Tuning a minibinder against Immunity protein 50

The target was Immunity protein 50 from Asticcacaulis: MTETNEIDWTPVVQWFGHVPGFHDSEVVSIDLRRDPLPSVIRLRAFRMNADTDEKGYFRLDLHCLVTFTLSGVQDVELEGWNHQNALMGLEITKTGDVYRLDLDGAWGVQGFMTASHIAIELEPWSHEPALK

The starting design was a 71-residue minibinder: EEIVFENVYLVFEGKKAYIYDENDNLVLVAERDGKGLKIRPNPELIKIDEEVESALIEKEGDKRVLIVDFD

Predicted complex (target, then binder):
């Protein structure tokens, strides 16, 4: 851990080989917690490969759950929420000592939050077939 | 203890994030209060005399739920 408020993308880079744009990722939960508790955003993400399956769809793999833990949350400018919450993208930027997480929503939730620190964790997650 | 609301949605207006239930009743507001985030419940719907600790919005199967936890 560094002595600065830098964003550590290490688990994401180790999983994907880079920081993806999170296109078509799905926001599955947002836990807003009062100061001084951190807030948490979780999303399902995956890799879209250039090759296609036998039906012509892009092959998806590396499915995971990405957890963003936001400490010292200041602004919460979020709207929407539905059964999909599919993103056009997700971006984290830093201006001064303030981090901003943008949810560029295609359907459902969209907007942004600001915080003094953002921590990133990732766990593998597989989409199970329809339940038996 | 916790309180659960179903099929909630968010509306942002006036620098505040509002959460409404499926009947369009305001459940709570998340807003900046000085240096941090504060969650203010609607006393008509949430009659617990404790501070809201968390407002968890999640997708659980076919449901969209809000789980409100208190200190």
């Amino acid at each position: 851990m560094t002595e600065t408020n830098e964003i550590d993308w290490t688990p994401v880079v180790q999983w994907f080989g880079h920081v993806p744009g999170f296109h078509d990722s799905e926001v599955v939960s947002i836990d807003l917690r009062r100061d001084p508790l951190p807030s948490v955003i979780r999303l399902r993400a995956f890799r879209m490969n250039a090759d296609t399956d036998e039906k012509g769809y892009f092959r998806l793999d590396l499915h995971c759950l990405v957890t963003f833990t936001l400490s010292g949350v200041q602004d919460v400018e979020l709207e929407g929420w539905n059964h999909q919450n599919a993103l056009m993208g997700l971006e984290i930027t830093k201006t001064g000592d303030v981090y901003r997480l943008d949810l560029d929503g295609a359907w459902g939730v969209q907007g942004f939050m600001t915080a003094s620190h953002i921590a990133i964790e990732l766990e593998p997650w597989s989409h199970e077939p329809a339940l038996k | 203890e916790e309180i659960v609301f179903e099929n909630v949605y968010l509306v942002f207006e006036g620098k505040k994030a509002y959460i409404y239930d499926e009947n369009d009743n305001l459940v709570l507001v998340a807003e900046r209060d000085g240096k941090g985030l504060k969650i203010r419940p609607n006393p008509e719907l949430i009659k617990i005399d404790e501070e809201v600790e968390s407002a968890l919005i999640e997708k659980e199967g076919d449901k969209r739920v809000l789980i409100v936890d208190f200190d």

The site spanned two stretches of the target, roughly Glu26 to Leu37 and Val73 to Asn85, each containing a strand that ran into a loop. Binder residues 53 to 59 paired with the first stretch through backbone hydrogen bonds, while the binder's Leu10, Phe12 and Arg64 lay against the second. All structures and binding effects here came from computation, not from experiment. Each round mutated the working design, meaning the best one so far.

Round 1 tried Arg32Leu + Leu56Arg, and predicted affinity decreased sharply. The binder's Arg32 had formed a salt bridge with target Asp75 and rested on Gln74, while its Leu56 had lain against target Asp31. The variant could not be placed reliably on the target. Leucine cannot make that salt bridge, but either mutation could have been responsible.

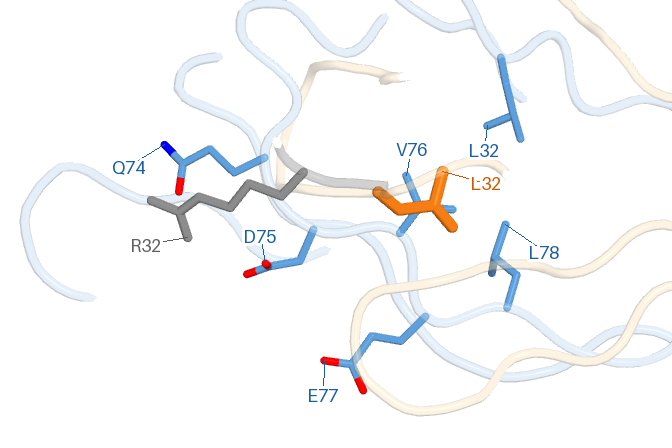
Arg32Leu is overlaid on the earlier pose near target Gln74 and Asp75, with the old side chain gray, the new one orange and target residues blue. Throughout, dashed lines are the polar contacts of just the one model drawn; the description keeps to bonds found in a majority of the models.

Round 2 made Glu58Asp, which brought a large decrease in predicted affinity. The binder's Glu58 had sat against target Ser29, partway along the paired strand. Aspartate keeps the charge and is just one carbon shorter, yet no dependable binding arrangement emerged. The contacts did not explain so large an effect.

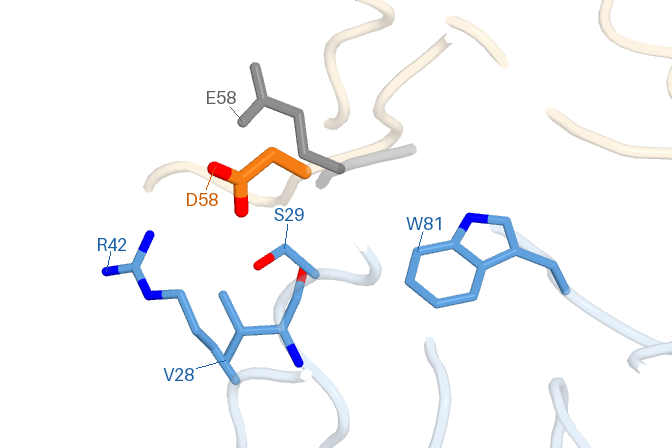
Glu58Asp is shown with target Val28, Ser29, Arg42 and Trp81.

With Ile57Asn + Asp62His in round 3, predicted affinity fell steeply. The binder's Ile57 had made a backbone hydrogen bond with target Ile30 and leaned on Trp81, whereas its Asp62 had only grazed target His83. The new complex was too uncertain to interpret. A polar asparagine may have suited those hydrophobic neighbors poorly, though its effect was not isolated.

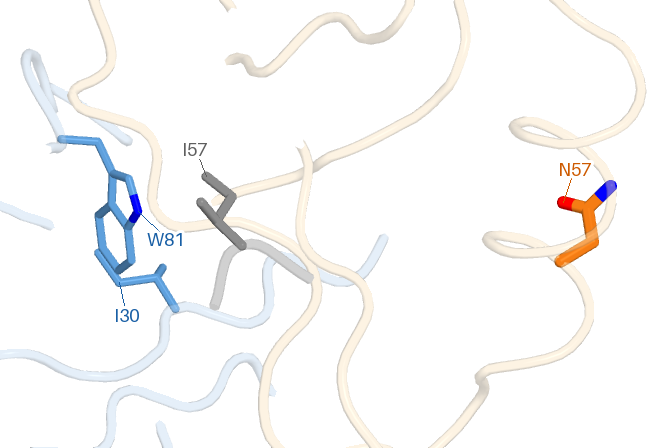
Ile57Asn is overlaid on the earlier pose beside target Ile30 and Trp81.

Round 4 combined Ile57Leu + Arg64Thr, and predicted affinity increased. Leucine preserved the backbone bond to target Ile30 and the packing against Trp81. The binder's Arg64 had lain along target Trp81, Asn82 and His83, bonding to the Trp81 backbone, and the much smaller threonine still touched and hydrogen-bonded to Trp81.

Nearby, binder Lys59 gained contact with target Val28 and a hydrogen bond to the Gln84 backbone, while binder Leu10 lost its packing against target Gly80. This end of the interface may have settled more snugly, but neither mutation could be credited alone. Both entered the working design.

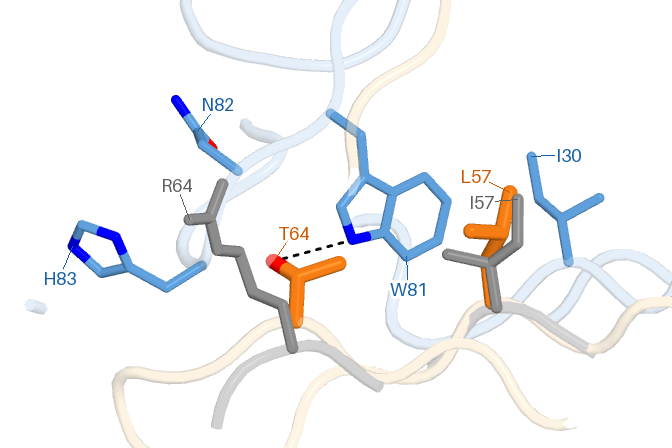
Ile57Leu + Arg64Thr is shown with target Ile30, Trp81, Asn82 and His83.

Glu53Asp, in round 5, decreased predicted affinity greatly. The aspartate kept the backbone bond to target Arg34 and added a salt bridge to it, but gave up glutamate's contact with target Leu37. Meanwhile, binder Asp71 lost its own bridge to Arg34. Binder Leu10 lost its contact with target Glu79 and its backbone bond to Gly80, as binder Phe12 picked up target Leu78 and Glu79. The new charge pair apparently did not make up for the wider rearrangement.

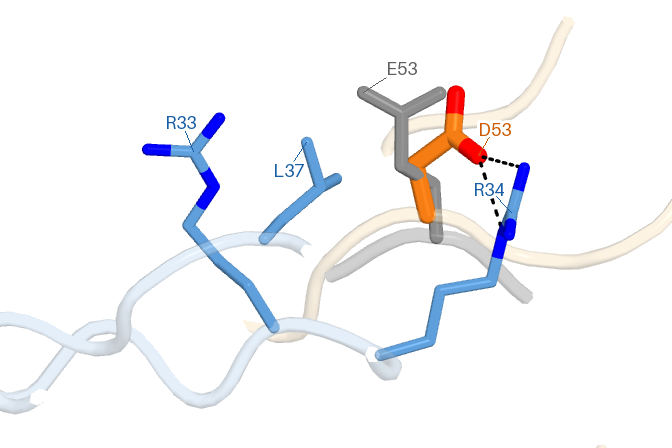
Glu53Asp appears beside target Arg33, Arg34 and Leu37.

Round 6 introduced Gly36Glu + Ile39Leu, and predicted affinity dropped far below that of the working design. The binder's Gly36 had brushed target Asp35 and Val73, and its Ile39 had nestled against target Leu32 and Arg33. No trustworthy pose was found. Crowding at position 36 and a poorer shape match at 39 were both plausible causes.

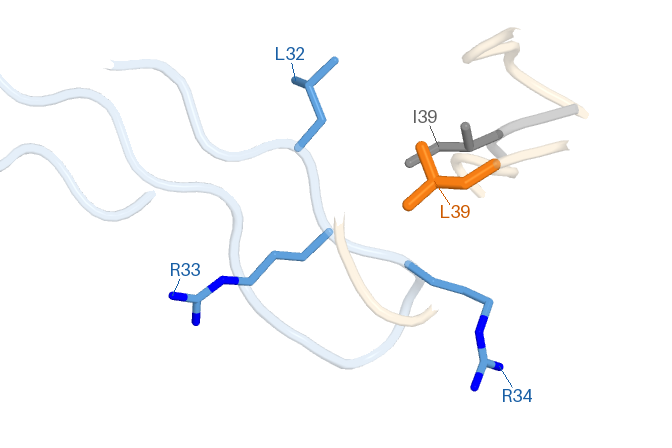
Ile39Leu is shown with target Leu32, Arg33 and Arg34.

Round 7 tested Leu56Arg alone, with a steep decrease in predicted affinity. Leucine had rested against target Asp31, so arginine might have seemed a natural salt-bridge partner, but the binder no longer took up a well-defined position. A compact nonpolar side chain may have served this strand better than a long charged one.

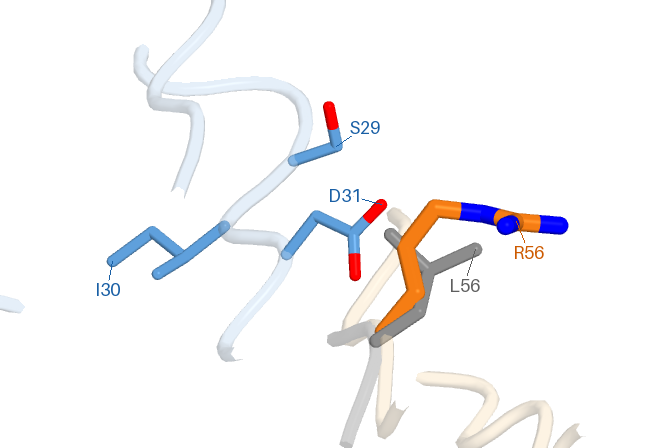
Leu56Arg appears alongside target Ser29, Ile30 and Asp31.

In round 8, Leu57Val + Asp62Ser lowered predicted affinity substantially. The binder's Leu57 had bonded to the target's Ile30 backbone and touched Trp81, while its Asp62 had hardly reached target His83. The variant's placement was uncertain. Valine may have been too short to reach Trp81, although the serine could also have contributed.

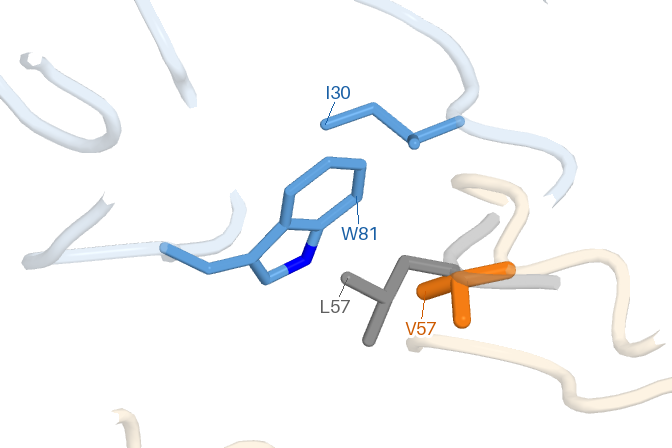
Leu57Val is shown next to target Ile30 and Trp81.

Round 9 made Gly61His, and predicted affinity decreased by a wide margin. This binder loop glycine had only skimmed target His83, and histidine found no lasting partner. Binder Lys59, however, lost its contact with target Val28 and its hydrogen bonds to the His83 and Gln84 backbones. Glycine permits unusual backbone shapes, so it probably helped the loop hold that lysine in place.

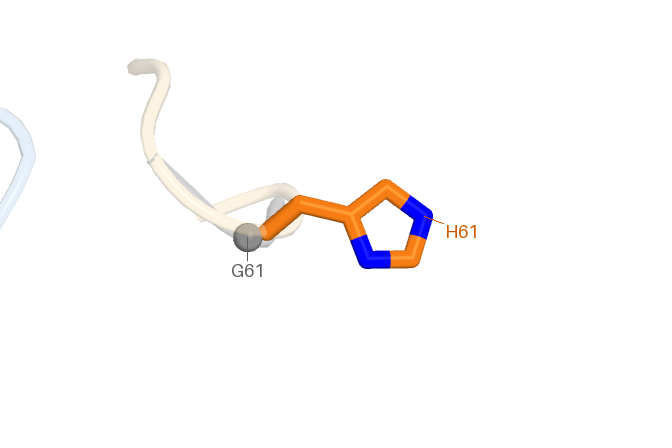
Gly61His is shown with no target residue near enough to draw.

Round 10 returned to Glu58Asp, and this time predicted affinity increased. Where glutamate had pressed against target Ser29, aspartate made only glancing contact with Val28, Ser29 and Trp81. Binder Thr64 gained packing against target Asn82 but lost its hydrogen bond to Trp81, and binder Leu10 also slipped off Trp81.

These shifts offered no clear reason for the gain. The background differed from round 2 only by Ile57Leu + Arg64Thr, so the mutation's effect evidently depended on one or both of them. Asp58 was carried forward.

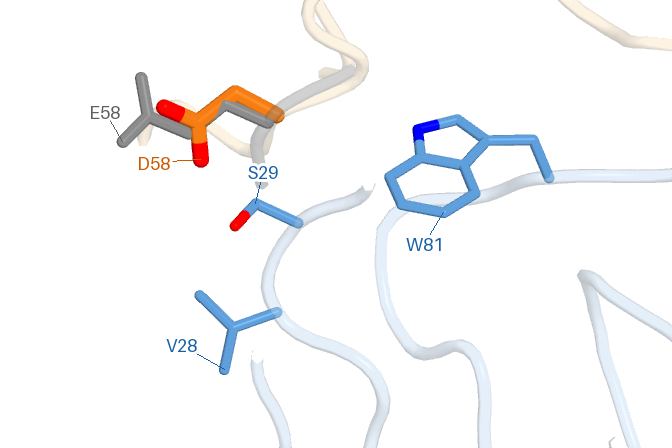
Glu58Asp appears with target Val28, Ser29 and Trp81.

Asp71Gln, in round 11, left predicted affinity about the same. The binder's terminal aspartate had formed a salt bridge with target Arg34, which the neutral glutamine scarcely reached. That bridge seemed to contribute little, perhaps because binder Glu51 also paired with Arg34. The working design kept Asp71.

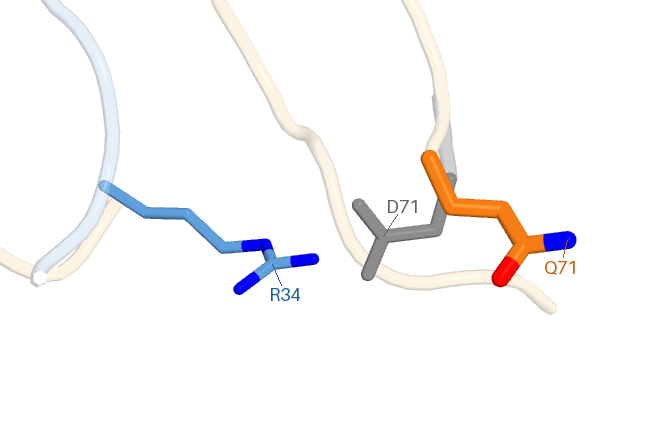
Asp71Gln is shown beside target Arg34.

Round 12 tried Leu10His, and predicted affinity decreased strongly. Leucine had lain against target Leu78 and Glu79 and made a backbone hydrogen bond with Gly80. Histidine touched the whole run from Leu78 to Trp81 and bonded to the Leu78 and Glu79 backbones, but the Gly80 bond disappeared. That bond, or leucine's nonpolar surface, may have been worth more than the added contacts.

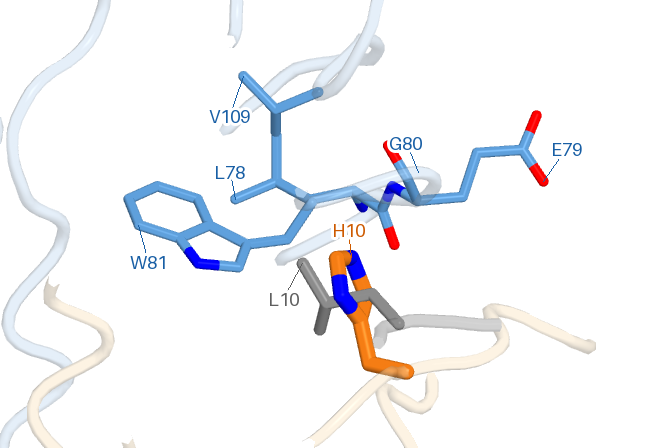
Leu10His appears among target Leu78, Glu79, Gly80 and Trp81.

Leu56Gly followed in round 13 and caused a large fall in predicted affinity. It removed the side chain that had met target Asp31, and the complex could no longer be modelled with confidence. Glycine also tends to destabilize strands, so it may have loosened the edge that paired with the target.

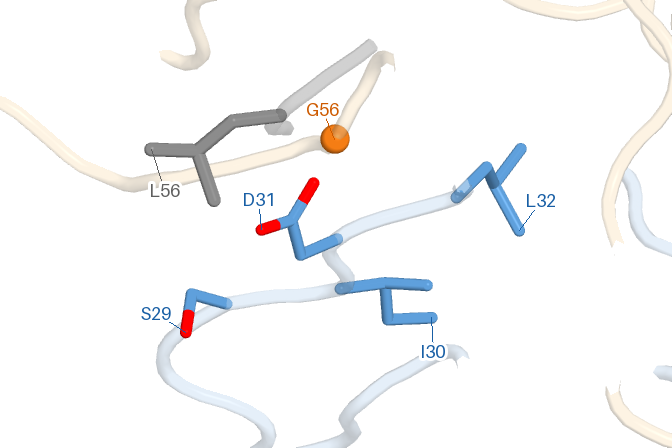
Leu56Gly is overlaid on the earlier pose beside target Ser29 through Leu32.

After Glu51Asp in round 14, predicted affinity was essentially unchanged. The shorter side chain lost its salt bridge to target Arg34, keeping only a faint contact, and binder Lys59 came near the like-charged target Arg44. As in round 11, a single bridge to Arg34 looked dispensable. The mutation was not kept.

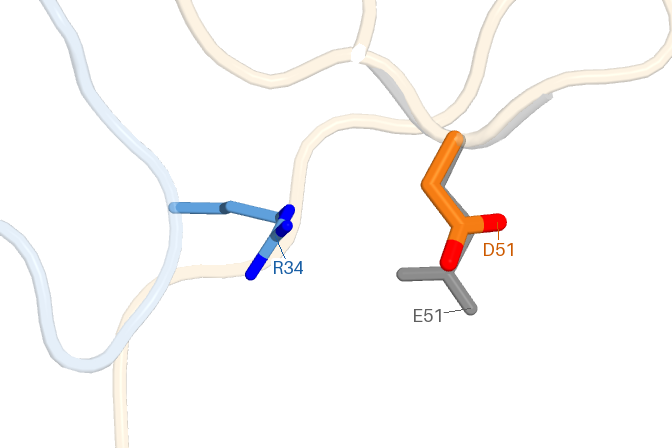
Glu51Asp is shown next to target Arg34.

Round 15 introduced Leu57Trp, which decreased predicted affinity sharply. Leucine had fitted against target Ile30 and Trp81 while bonding to the Ile30 backbone. With tryptophan there was no convincing pose, suggesting that its bulky rings overfilled a space suited to leucine or isoleucine.

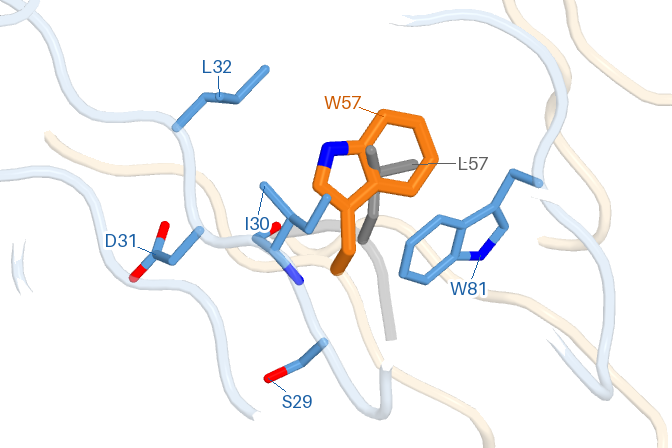
Leu57Trp is overlaid on the earlier pose near target Ile30, Leu32 and Trp81.

Ala17Thr, in round 16, produced an increase in predicted affinity. Alanine had only just reached target Val76 and Leu78, whereas threonine packed against both and hydrogen-bonded to their backbones. Having both a hydroxyl and a methyl group probably suited it to a strand offering backbone partners beside nonpolar side chains. Binder Leu10 also regained target Trp81, while binder Phe12 lost target Val76. Thr17 joined the working design.

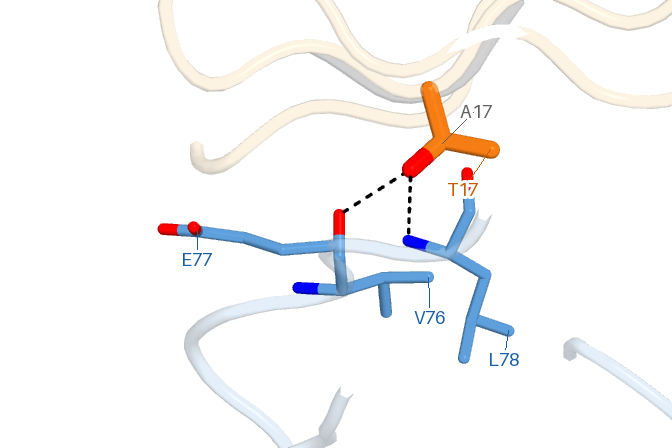
Ala17Thr is shown with target Val76, Glu77 and Leu78.

Round 17 tested Thr64Ile, and predicted affinity decreased greatly. Threonine had sat against target Trp81, Asn82 and His83, but the isoleucine variant had no reliable placement. Since arginine and threonine had both been accommodated, this target loop may have preferred a partner with a polar group.

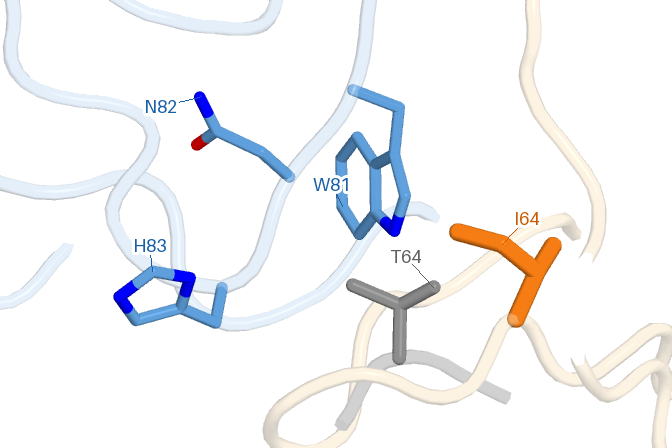
Thr64Ile is overlaid on the earlier pose beside target Trp81, Asn82 and His83.

The best design overall carried Ala17Thr + Ile57Leu + Glu58Asp + Arg64Thr, with a confidently modelled interface and a large increase in predicted affinity over the start.

Its sequence was: EEIVFENVYLVFEGKKTYIYDENDNLVLVAERDGKGLKIRPNPELIKIDEEVESALLDKEGDKTVLIVDFD

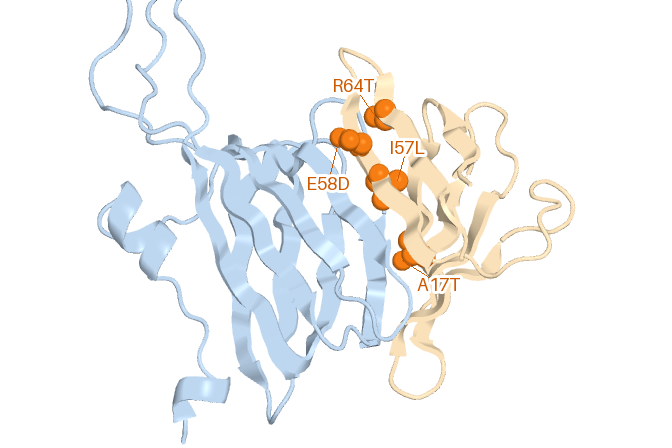
The final complex shows the target in pale blue and the binder in pale orange, with side chains that differ from the start as orange spheres.

For this target, the predictions favored a binder strand paired with the backbone of Ile30, Leu32 and Arg34. On that binder strand, they preferred glutamate at 53, leucine at 56 and a medium-sized hydrophobic residue at 57, facing target Ile30 and Trp81. Aspartate at 58 helped only once Leu57 and Thr64 were present. Binder Lys59 linked target Glu26 to the His83 and Gln84 backbones, apparently supported by the binder's Gly61.

Along the target's second stretch, the predictions favored leucine at binder position 10 and small polar threonines at 17 and 64. They tolerated losing either salt bridge from binder positions 51 and 71. They argued against arginine or glycine at 56, tryptophan at 57, aspartate at 53, histidine at 10 or 61 and isoleucine at 64, even where the mutation added contacts of its own.